Nanobody edits against the arginine-rich face of a Saprospirales rhodanese-like domain

The binder covers a patch of the target where positive charge and greasy side chains sit side by side. R12, R88 and R92 supply the charge; V10, L15, L16, L19 and L96 supply most of the grease, with T95 and N99 at one edge. The target is a rhodanese-like domain-containing protein from Saprospirales, and the binder is a nanobody. Everything below, structures and outcomes alike, was computed; nothing was measured.

Target sequence: MANKAEQCPVSRWQLLKGLLNNLSPEAFRQVIATQPGITVIDVRTAEEFAANHIDGAINIDYLALDFLDCIEKLDPQRTYLVYCRSGRRSVRAATLMRNGGFKAVYHLDGGYANWDGEIPLSS
Starting nanobody: QVQLVESGGGLVQAGGSLRLSCAASGYTLDNYVVGWFRQAPGKEREGVAAMVTPFDLPLYADSVKGRFTISRDKGKNTVYLQMDSLKPEDTATYYCAAGGWDDVDDDFEHWGQGTQVTVSS

Residues are numbered sequentially along each chain, so nanobody positions may differ from standard antibody schemes. In the starting model, binder F108 (CDR3) packed on target S11, R12 and L15, while binder W101 (CDR3) lay against R92, T95 and L96. Binder D106 (CDR3) formed salt bridges with R12, R88 and R92. CDR2 covered the helix carrying L96 and N99, and also reached L19. Each round below edited the parent, meaning the best design so far.

Round 1. The edit was W101->F, in CDR3. Relative to the parent, it was predicted to make the interaction with the target weaker, and the parent stayed. W101 had packed on target R92, T95 and L96, with its backbone hydrogen-bonded to R92. The model could not place F101 reliably. Phenylalanine is aromatic too, but smaller, so it probably covered less of this surface.

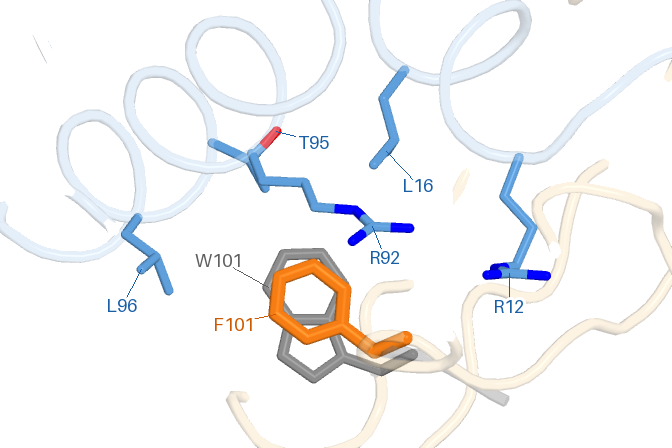
Binder W101->F near target R12, L16, R92, T95 and L96, with the old side chain in gray, the new one in orange and the target in blue. In every panel, a dashed line is a polar contact in that particular model; the discussion ignores those that don't recur across predictions.

Round 2. The edit was L59->Y, in CDR2. Predicted binding deteriorated versus the parent, which was kept. L59 had packed on target L19, a purely greasy contact, whereas Y59 had no dependable position in the model. Tyrosine is bulkier and carries a polar hydroxyl, which may suit this spot poorly.

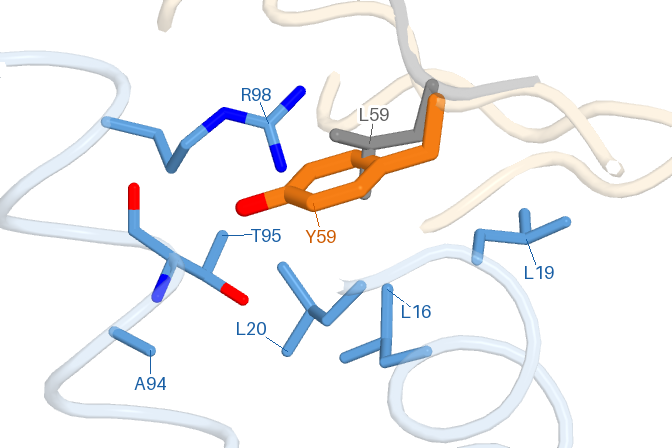
Binder L59->Y laid onto the earlier design's pose, near target L16, L19, L20, A94, T95 and R98.

Round 3. Two edits came together: L57->I in CDR2 and V104->I in CDR3. The predicted change in binding was an increase, and both were carried into the new parent. L57 had packed on target N99; I57 packed on both T95 and N99. V104 had only grazed R88, and I104 made no lasting contact. Elsewhere, D106 now packed on R12 and W13 but lost a backbone hydrogen bond to R12, while F55 let go of N99 and W101 of T95. The wider contact of I57 may have helped, but this round alone cannot divide the credit.

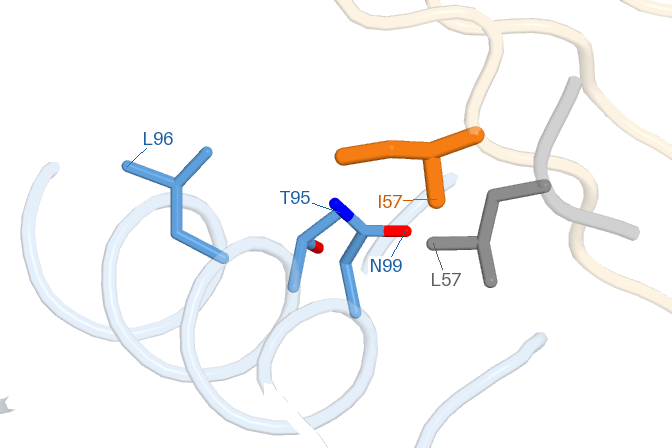
Binder L57->I near target T95, L96 and N99.

Round 4. The edit was W101->F again, now in the new parent. Here it lowered predicted binding, by a large margin, and was not kept. W101 had still packed on target R92 and held it through a backbone hydrogen bond; F101 again had no trustworthy placement. The smaller ring is again the likeliest reason, and the changed surroundings had not made it acceptable.

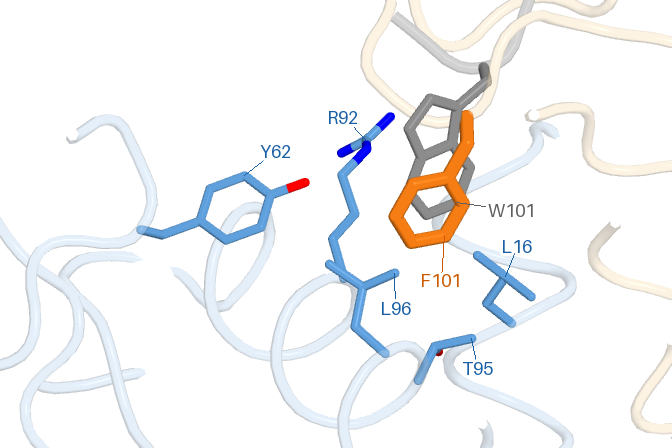
Binder W101->F in the round 4 parent, near target L16, Y62, R92, T95 and L96.

Round 5. The edit was V33->I, in CDR1. When introduced into this binder, it improved predicted binding to the target and became part of the parent. V33 had packed on target R12 alone; I33 packed on R12 and L16. D103 exchanged its backbone hydrogen bond to R12 for a salt bridge with the same residue, and D106 lost its packing on W13. Isoleucine is slightly larger than valine and equally greasy, which probably let it cover more of the helix.

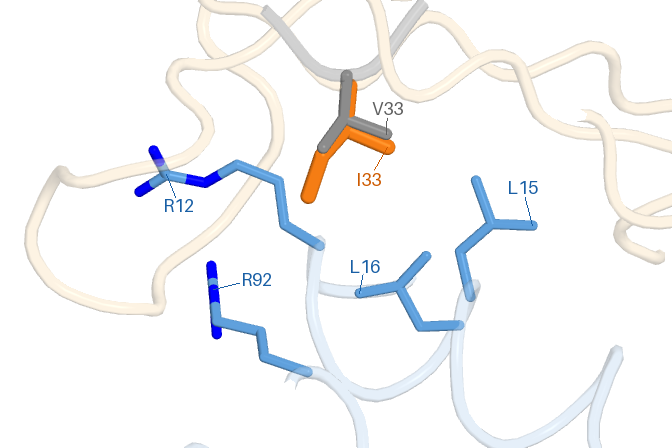
Binder V33->I near target R12, L15, L16 and R92.

Round 6. The edit was I104->Y, in CDR3. If it were made, binding would probably be untouched, according to the prediction, and the parent kept I104. That isoleucine had no lasting target contact, and Y104 only grazed R88. A side chain that hardly meets the target can plausibly change a good deal without much effect.

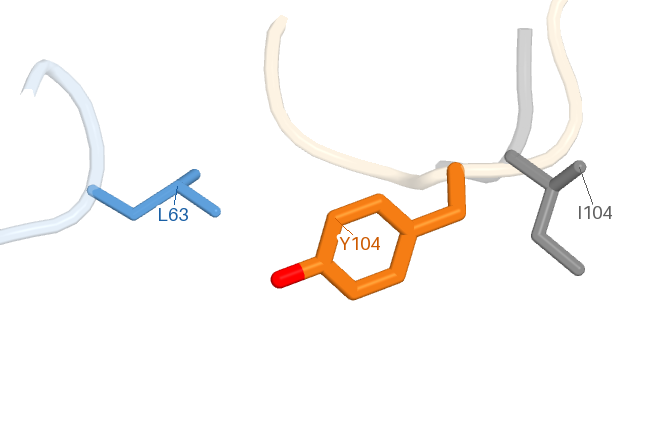
Binder I104->Y, with target L63 drawn.

Round 7. The edit was I33->K, in CDR1. Relative to the parent, it was predicted to make the interaction much weaker, and it was dropped. I33 had packed on target R12 and L16, while K33 could not be positioned with confidence. Lysine brings positive charge to a neighborhood that already holds R12 and R92, so repulsion and the loss of a greasy contact are both likely causes.

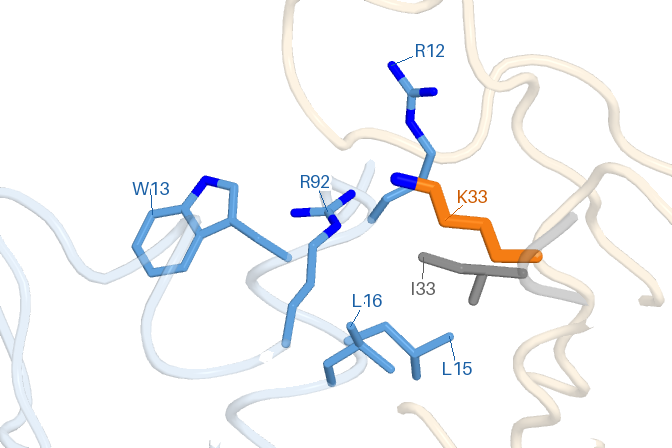
Binder I33->K laid onto the earlier design's pose, near target R12, W13, L15, L16 and R92.

Round 8. The edit was G99->N, in CDR3. Predicted binding deteriorated sharply versus the parent, which stayed as it was. G99 had made only a passing contact with target R12, and N99 of the binder had no reliable pose. So little lost contact does not explain so large a drop. Glycine has no side chain, and the added bulk may have disturbed the loop that carries W101 and the acidic residues.

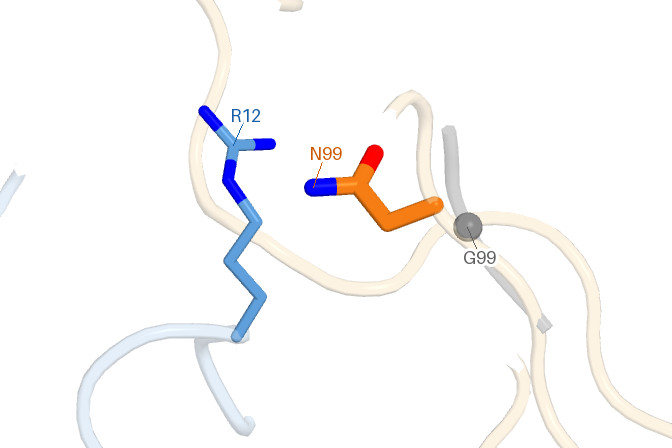
Binder G99->N near target R12.

Round 9. The edit was I57->L, in CDR2, which restored the starting residue at that position. The predicted change in binding was a decrease, so I57 remained. Both side chains packed on target T95 and N99. With L57, F55 regained N99 and W101 regained T95, and K65 no longer sat close to the like-charged R98, but W101 lost its backbone hydrogen bond to R92. These mixed changes do not clearly explain the result; the different branching of the two side chains may matter.

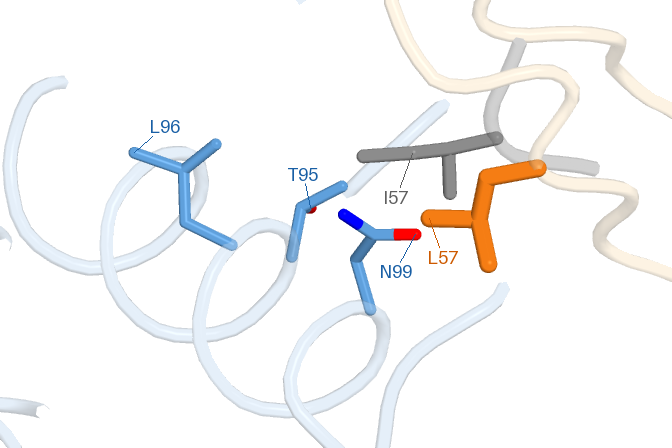
Binder I57->L near target T95, L96 and N99.

Round 10. Two edits came together: G35->S in CDR1 and A50->S in CDR2. Here the pair lowered predicted binding, by a large margin, and neither was kept. G35 had lightly touched target L15, and A50 had packed on it. Neither serine could be placed with confidence. Both edits put a polar hydroxyl near a greasy leucine, a plausible handicap, but their separate shares are unknown.

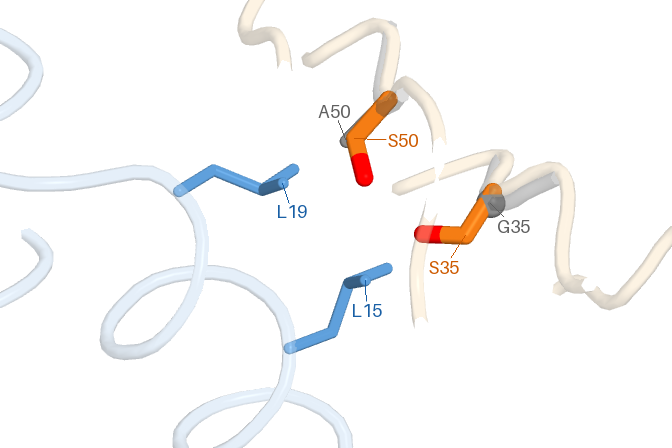
Binder G35->S and A50->S laid onto the earlier design's pose, near target L15 and L19.

Round 11. The edit was F108->Y, in CDR3. When introduced into this binder, it strongly impaired predicted binding to the target, and F108 stayed. The phenylalanine had packed on target V10, S11, R12 and L15; Y108 kept no lasting contact. The salt bridge from D103 to R12 and the backbone pairing of D106 with R12 went too. The extra hydroxyl probably fits badly in this largely greasy site.

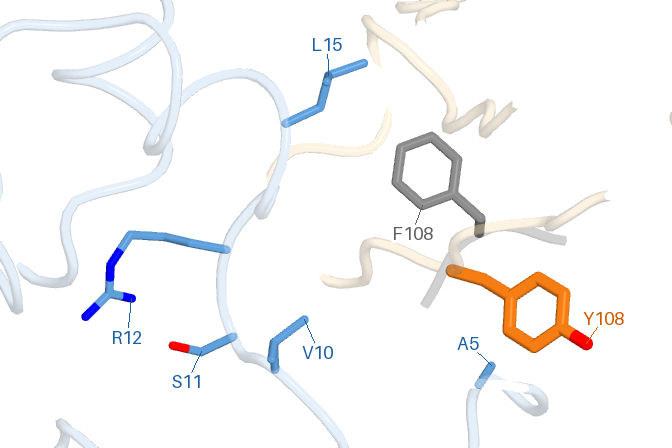
Binder F108->Y near target A5, V10, S11, R12 and L15.

Round 12. Two edits came together: P54->R in CDR2 and G100->E in CDR3. If they were made, binding would probably be improved, according to the prediction, and both entered the parent. Neither P54 nor R54 had a lasting target contact. At position 100, the backbone hydrogen bond to target R12 survived the change. Elsewhere, W101 gained a hydrogen bond to Y62, and D106 packed on W13. The negative charge of E100 may suit a surface rich in arginine, but the two edits were not tested apart.

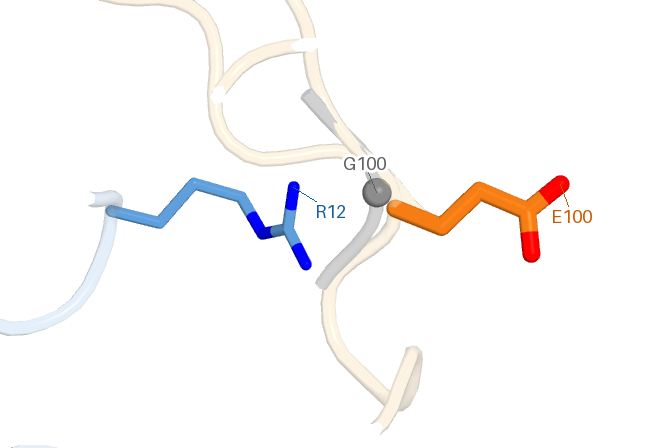
Binder G100->E near target R12.

Round 13. The edit was I33->V, in CDR1, undoing the change made in round 5. Relative to the parent, it was predicted to make the interaction weaker, and I33 stayed. V33 kept its packing on target R12 but lost L16. The hydrogen bond from W101 to Y62 disappeared, as did the one from the D106 side chain to the backbone of W13. The smaller side chain probably left part of the helix uncovered, the mirror image of round 5.

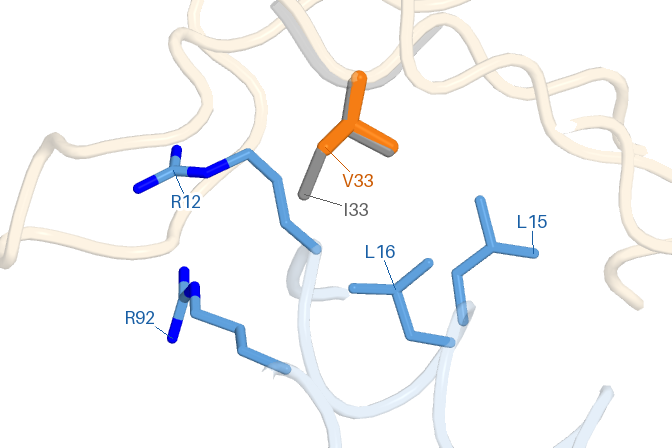
Binder I33->V near target R12, L15, L16 and R92.

Round 14. The edit was E109->Y, in CDR3. Predicted binding deteriorated greatly versus the parent, and the edit was discarded. E109 had no lasting target contact, and Y109 merely brushed R12, while W101 lost its hydrogen bond to Y62. Removing a negative charge near an arginine-rich surface may have contributed, though the contacts do not account for the size of the drop.

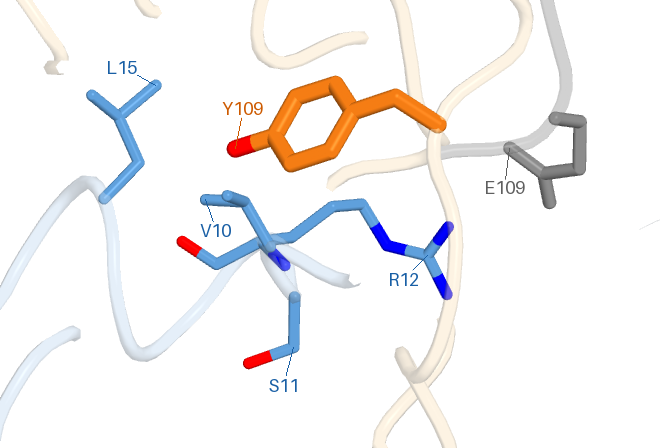
Binder E109->Y near target V10, S11, R12 and L15.

Round 15. The edit was Y32->S, in CDR1. The predicted change in binding was an increase, and S32 was adopted. Neither side chain had a lasting contact with the target; the one recorded gain was L59 packing on T95 in addition to L19. The contacts do not show how position 32 would bring this about, so the reason remains open.

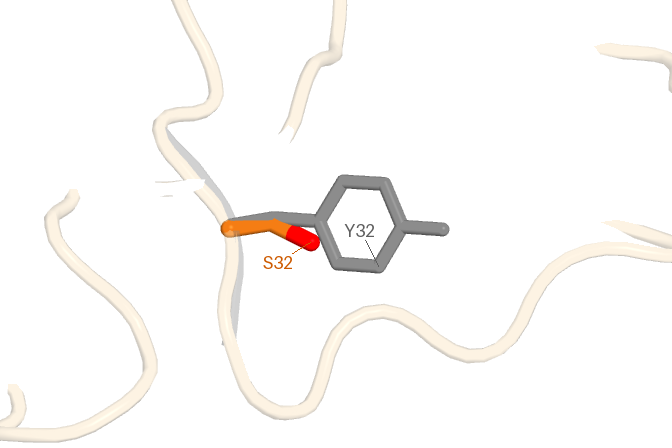
Binder Y32->S, with no target residue close enough to be drawn.

The best design overall was therefore the round 15 parent, carrying Y32->S, V33->I, P54->R, L57->I, G100->E and V104->I. Its binding was predicted to be far better than that of the starting nanobody.

Final nanobody: QVQLVESGGGLVQAGGSLRLSCAASGYTLDNSIVGWFRQAPGKEREGVAAMVTRFDIPLYADSVKGRFTISRDKGKNTVYLQMDSLKPEDTATYYCAAGEWDDIDDDFEHWGQGTQVTVSS

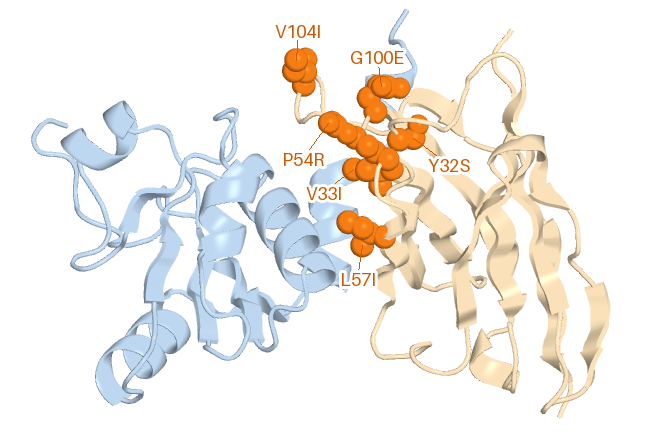
The whole final complex, with the target in pale blue, the binder in pale orange and the side chains that differ from the start as orange spheres.

What this target wants from a binder

The predictions favor a greasy core ringed by negative charge. Position 108 wants phenylalanine against V10, S11, R12 and L15; even an added hydroxyl was costly. Position 101 wants tryptophan beside R92 and L96, since phenylalanine fell short in two different parents. Position 33 wants isoleucine, which reaches both R12 and L16; valine was weaker and lysine much worse. At 57, isoleucine was favored over leucine, though the contacts do not say why. At 59, leucine was favored over tyrosine beside L19.

Acidic CDR3 residues suit the arginines. In the final model, D102 and D106 form salt bridges with R12, and D106 also reaches R92. E100 may add to this, but it arrived together with R54, so its own value is unproven. E109 is best left alone, despite having no lasting contact.

The small residues G99, G35 and A50 also look best kept, although the last two were only tested together. Position 104 looks tolerant, as isoleucine and tyrosine were predicted to be equivalent there. The things to avoid are positive charge at position 33, polar groups pressed against the leucines, and extra bulk in the glycine-containing stretch of CDR3.